# Mutations in a minibinder against a Bacillaceae group-specific protein

The target was a group-specific protein from Bacillaceae, with the sequence: MFDPTAYENIKVVLEGIVYENDLQGEILVIERNDLVNLADLSRSFNITFTHKDDIQHKVQVKIGLLSTFKQIASEWMTIHEQPGAGFSITFVINEALNEVLVKRMNKYMKQRTIGLFDVQWKKVIYSDQTINYEFLLQKNTILTENIMDEIPSIITLAIDILVSIDDMI

The starting 75-residue minibinder was: MTFTARELARGLAPVRERHPVASPSAETYLRYLERRAERGRSISPDLLRRERRGVSDPALRRFVTELIERLEAAR

A model of the two together, with the target as the first chain:
Amino acid sequence: MFDPTAYENIKVVLEGIVYENDLQGEILVIERNDLVNLADLSRSFNITFTHKDDIQHKVQVKIGLLSTFKQIASEWMTIHEQPGAGFSITFVINEALNEVLVKRMNKYMKQRTIGLFDVQWKKVIYSDQTINYEFLLQKNTILTENIMDEIPSIITLAIDILVSIDDMI
Amino acid sequence: MTFTARELARGLAPVRERHPVASPSAETYLRYLERRAERGRSISPDLLRRERRGVSDPALRRFVTELIERLEAAR
């Protein structure tokens, strides 16, 4: 049984930390989505930011929360689940990158997040020849209320990775 | 094109009185906008317009909609 109170508490803490980094002038928040999907009762939140000096938004960081329902009957037999949300960090790079650089970024992100996130990436090519890359870092465990004190260090990690990637380009 | 901190502050005060928000998340966002204005920082009209589209909470959507209208009318 999903607990909306846990999701909401996690969301408030997450966005507050991101806002504080924006207010201190380190990042610039450029998008926020806070949605309820009535078809499956899932809830999603994401907030996107760039580095303060990246006027063209060449590299964007999207922090995402997703809380979904699972079939109640199958889960009543398994009472170990805690309320919470899936947590992800997506780096969107709006630049053409060579193969060596992509491999270097992938290795870097895997090393910086070892044990905490699963890393994958994709290249998107549009018909007008524009290219971007997305690196998805999916937390390998559910983010719960009892580990909310880790959120500040995770946001710091995301910002550190943003700065490092921007330096590689 | 940006809304200046002064413009944002002037728009926020009356809209806050007209459109109370009850959720902790909406209040956190509202206070972020107020603190942004207090620190002299401008805001992109596009950020506010995207928020209007990206919010399921009707109270917050109404708040953002009126805020945008006031800021645009003041120019």

All structures and binding outcomes below were computed by a model, and none was measured.

1. The first mutant combined R50I, G54Y and S56K. Binder R50, in helix 3, had hydrogen-bonded to the backbone of target I30 and rested against E31. Binder G54 and S56 had made backbone hydrogen bonds with target D34, and S56 had also engaged L35 and V36. Predicted affinity decreased sharply from that of the starting design, the first incumbent. No reliable pose emerged. Isoleucine cannot donate a side-chain hydrogen bond, and the two larger residues may have crowded the target strand, but these effects could not be separated.

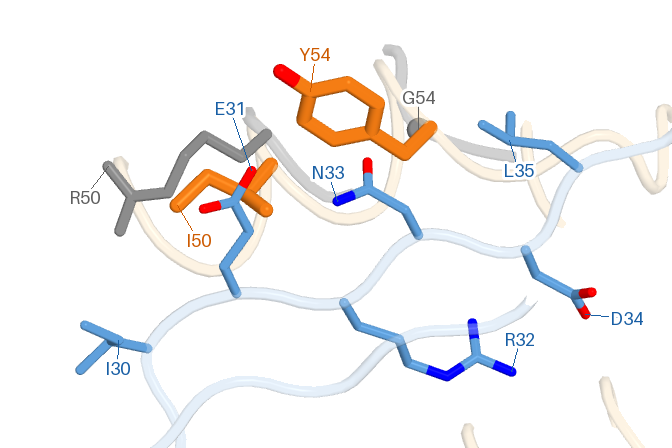
R50I and G54Y, laid onto the earlier pose beside target I30 to L35, with old side chains gray, new ones orange and target residues blue. Throughout, dashed lines are the polar contacts of just the one model drawn; a bond that most other predictions lack is treated as absent in the text.

2. R50L removed the same arginine and was paired with V55I, at a loop valine that had grazed target R32, D34 and L35. This mutant was far inferior by the score. Both new side chains made only glancing contact, and binder E51 lost its salt bridge to target R32. Giving up polar anchors along the strand probably cost more than the added hydrocarbon returned.

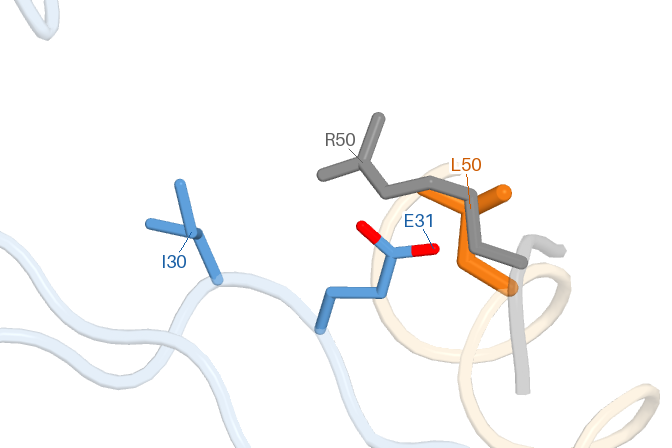
R50L beside target I30 and E31.

3. Next came R35K and R41E. In helix 2, binder R35 had formed a salt bridge with target E20 and leaned on L23, while R41, in the following loop, had held target D22 by its carboxylate and its backbone. A large decrease in predicted affinity followed. The complex could not be modelled with confidence. The likelier cause was R41E, which would place one negative charge beside another.

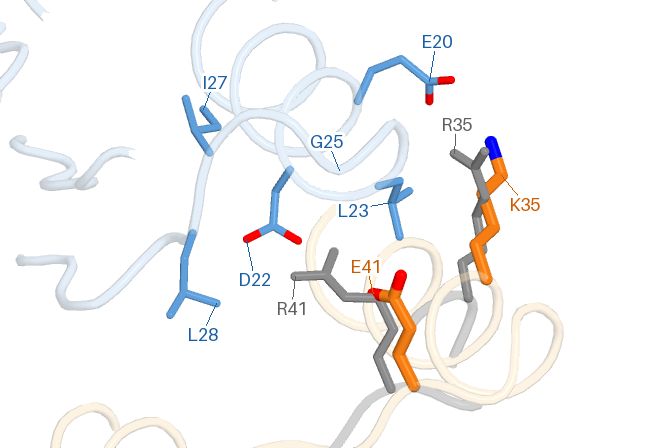
R41E and R35K near target E20, D22 and L23.

4. Y29F removed the hydroxyl from a helix 2 tyrosine that had lain against target Y19 and R32. Predicted affinity increased, and the mutant became the incumbent. Phenylalanine kept both contacts, so the ring evidently sufficed. The hydroxyl had made no hydrogen bond to the target, and dropping it may have spared the cost of burying an unpaired polar group.

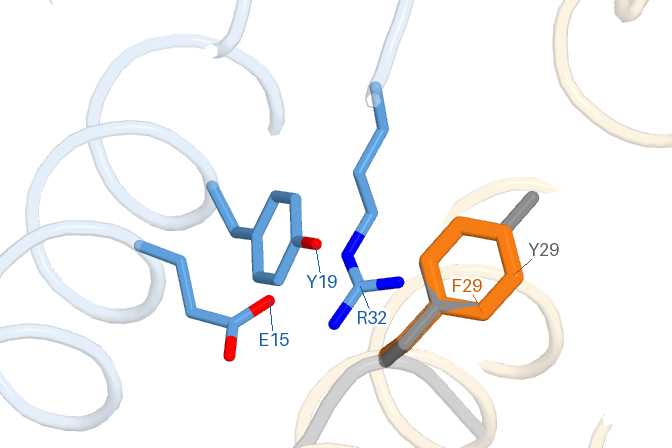
Y29F with target E15, Y19 and R32.

5. R35K, at the arginine bridging to target E20, was now paired with I43V, at a loop residue with no persistent target contact. Predicted affinity was essentially unchanged, and the incumbent stayed. Lysine still lay against target L23 but lost the salt bridge, while binder T28 gained contact with target E15. The bridge therefore seemed dispensable, which strengthened the suspicion against R41E in mutant 3.

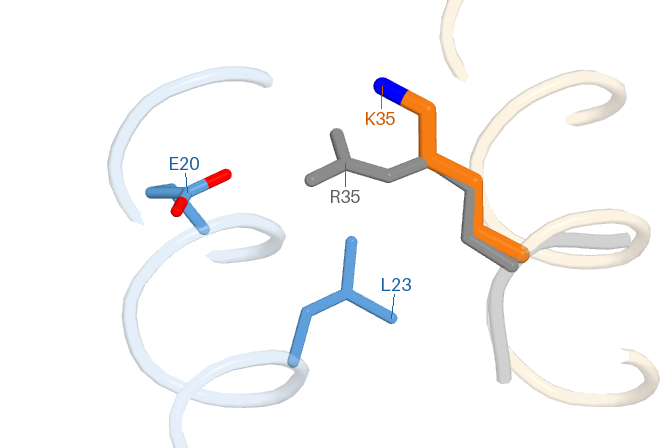
R35K beside target E20 and L23.

6. L47P and E51F both fell in helix 3. In the incumbent, L47 had touched target E31 and R32, and E51 had formed a salt bridge with that arginine. The pair proved inferior by the score. Proline lay against target I30, phenylalanine only brushed R32, and binder R41 no longer packed against target D22, although binder T28 gained contact with target E15. Either the lost charge pair or a proline disturbing the helix could have accounted for the decline.

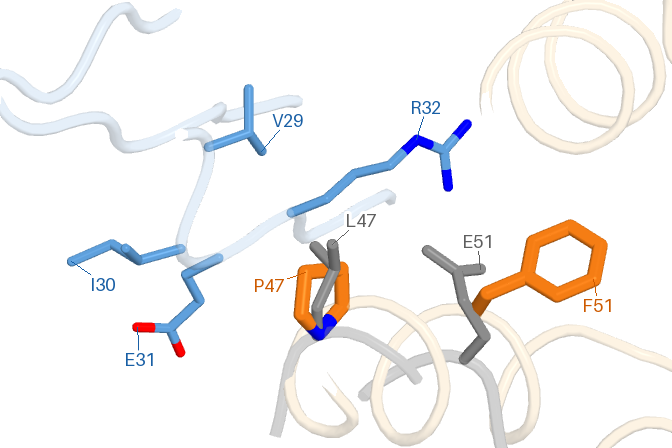
L47P and E51F along target V29 to R32.

7. S25A, T28F and R41E were introduced together. In helix 2, binder S25 had hydrogen-bonded to target E15 and R32, and T28 had touched target Y19. Binder R41 was the loop partner of target D22. Predicted affinity fell steeply. The model found no convincing pose. Besides the suspect charge reversal, the mutant lacked the serine hydroxyl and carried a bulky ring facing the target helix, and any of these might have contributed.

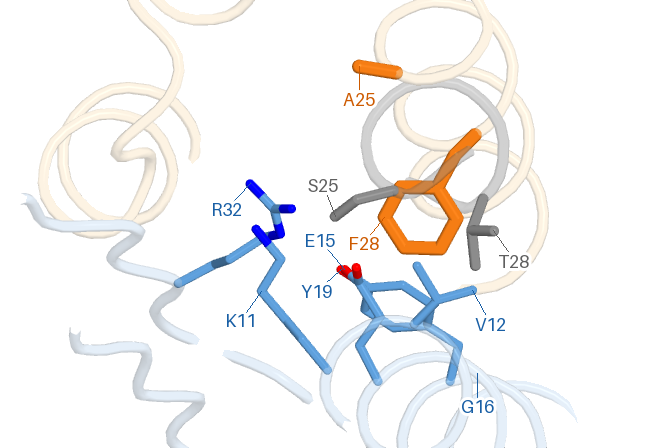
T28F and S25A, laid onto the earlier pose near target E15, Y19 and R32.

8. Y32I altered a single helix 2 residue, whose ring had packed against target Y19, D22 and L23 and whose hydroxyl had hydrogen-bonded to D22. By the score, the mutant was greatly inferior. It had no dependable pose. A short, branched side chain presumably could not span this patch, and it offered nothing to the aspartate. Whether the ring or the hydroxyl mattered more remained open.

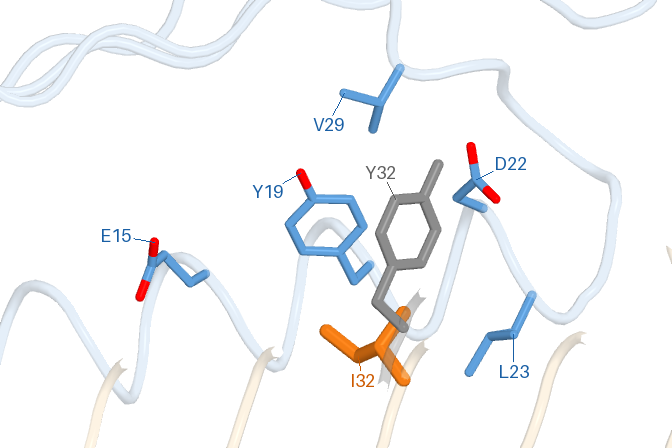
Y32I facing target Y19, D22 and L23.

9. This mutant carried F29I, R36Y and L47I. Binder F29 had contacted target Y19 and R32, binder R36 had formed a salt bridge with target D22, and binder L47 had rested on target E31 and R32. The result was a large decrease in predicted affinity. The binding mode was left uncertain. Loss of the ring and of the charge pair were both plausible causes, as was placing two beta-branched residues in helices.

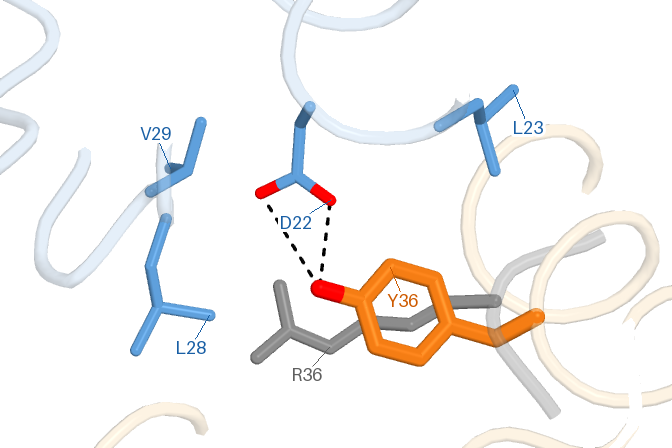
R36Y near target D22, L23, L28 and V29.

10. A26G and V55T changed peripheral residues: A26, in helix 2, had no lasting target contact, and V55 had just reached target V36. The mutant was superior by the score and replaced the incumbent, adding both mutations to Y29F. Glycine only skimmed target R32, and threonine target D34. However, binder S25 gained a backbone hydrogen bond to target R32, binder T28 gained contact with target E15, and binder R50 exchanged a salt bridge with target E31 for a hydrogen bond to the I30 backbone. The pair may have helped its neighbours settle, though neither mutation could be credited alone.

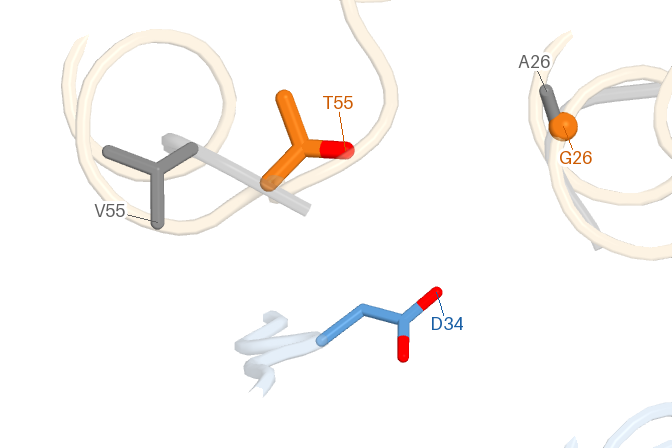
V55T and A26G, with the old binder laid onto the new pose and target D34 drawn.

11. T28A shortened the helix 2 threonine that had packed against target E15 and Y19. Predicted affinity held about level, and the incumbent was kept. Alanine retained the contact with E15 and gave up Y19. That contact may have been worth little, or alanine's preference for helices may have offset its loss.

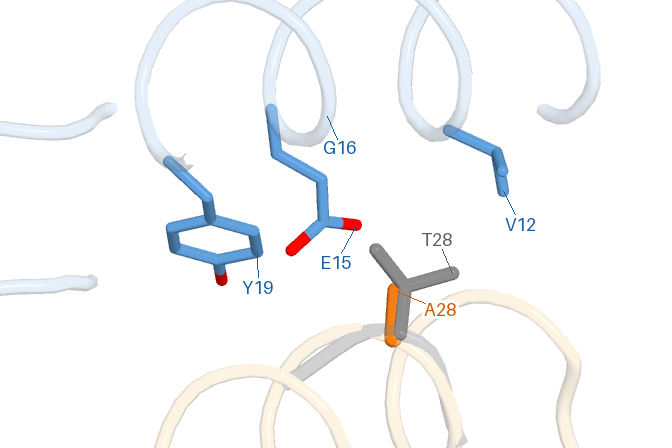
T28A with target V12, E15, G16 and Y19.

12. R35L, R36K and E51K replaced the binder's salt-bridge partners for target E20, D22 and R32, respectively. Predicted affinity decreased greatly. The binder adopted a different pose, with L35 grazing target L28, K36 grazing target D54 and H57, and K51 pairing with target E31. A lysine at position 51 would be expected to repel target R32, which, together with the altered arginines, may have undone the original arrangement.

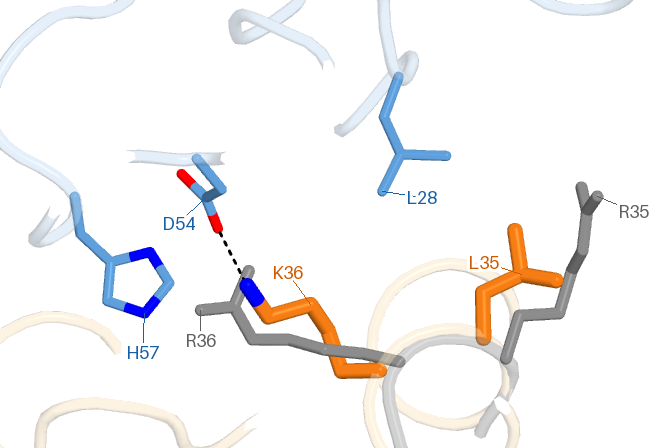
R36K and R35L, with the old binder laid onto the new pose and target L28, D54 and H57 drawn.

13. F29D and Y32I removed two aromatic residues from helix 2, the first lying on target Y19 and R32, the second on target Y19, D22 and L23. The score placed this mutant far below the incumbent. No trustworthy pose was obtained. Because Y32I alone had already caused a large predicted loss, the aspartate's own effect could not be judged.

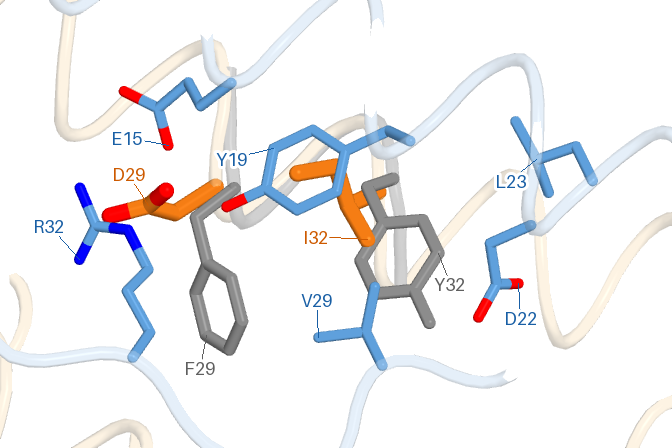
Y32I and F29D, laid onto the earlier pose near target Y19, D22, L23 and R32.

14. M1S and R10E, at the N-terminus and in helix 1, changed residues that had made no regular contact with the target. They accompanied T28A, at the threonine touching target E15 and Y19. Predicted affinity increased, and all three mutations entered the incumbent. Binder S1 and E10 stayed out of the interface, A28 touched target E15, and binder S56 lost a hydrogen bond to the backbone of target D34. These contacts did not explain the gain. Since T28A alone had been neutral, the distant mutations probably contributed, perhaps through the binder's fold or charge.

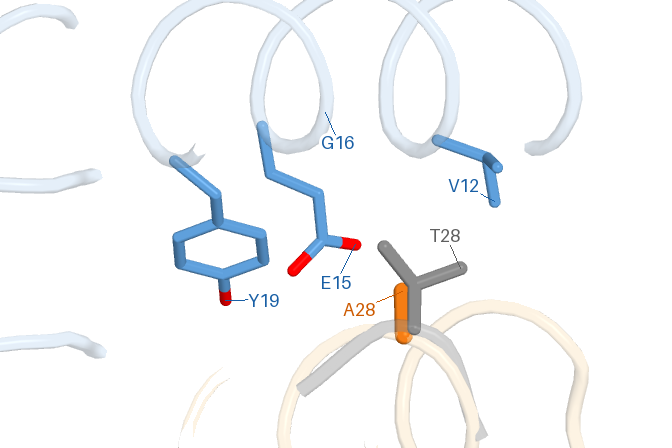
T28A beside target V12, E15, G16 and Y19.

15. R50L was tested by itself, replacing the arginine that had bonded to the backbone of target I30 and packed against E31. The mutant was inferior by the score. Leucine kept the E31 contact, which binder L47 also gained, but the hydrogen bond was lost. Together with mutants 1 and 2, this suggested that hydrocarbon packing was a poor substitute for a polar group here.

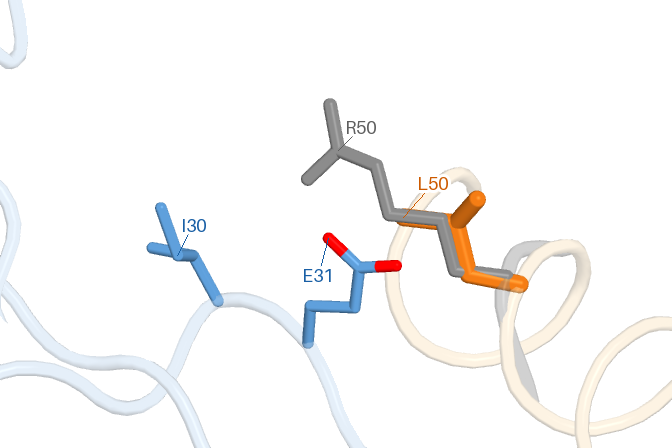
R50L against target I30 and E31.

The best design overall was mutant 14, which carried M1S, R10E, A26G, T28A, Y29F and V55T. Its interface was modelled with confidence, and its predicted affinity was far above that of the starting design.

Its sequence was: STFTARELAEGLAPVRERHPVASPSGEAFLRYLERRAERGRSISPDLLRRERRGTSDPALRRFVTELIERLEAAR

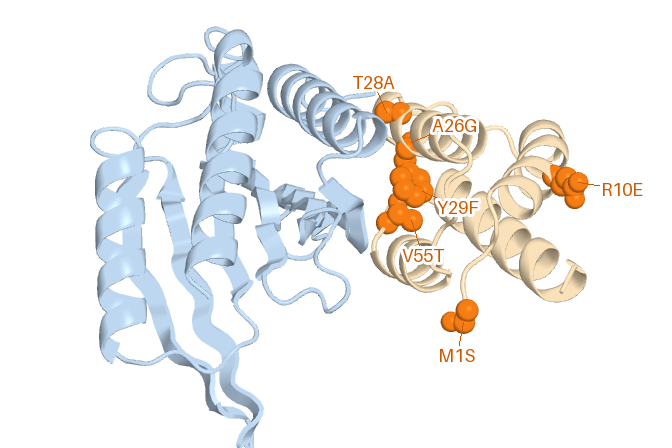
The final complex, with the target pale blue, the binder pale orange and side chains that differ from the start as orange spheres.

Against the target helix, the predictions favored keeping binder Y32, whose ring covered target Y19 and L23 and whose hydroxyl reached D22. Binder R36 and R41 supplied positive charge to target D22, and R39 bonded to the backbone of target L23. Position 29 was better served by phenylalanine than by tyrosine, position 28 accepted threonine or alanine, and position 35 appeared to tolerate lysine.

Along the target strand, the favored designs had R50 bonding to the backbone of target I30, with L47 packed alongside, and an acidic E51 opposite target R32. Binder S25 linked target R32 and E15, while the small residues G54 and S56 paired backbones with target D34.

The clearest substitutions to avoid, each tested alone, were isoleucine at position 32 and leucine at position 50. On the weaker evidence of combined mutations, the predictions also disfavored reversing the charge at 41 or 51, proline at 47, and bulky side chains at 28, 54 or 56.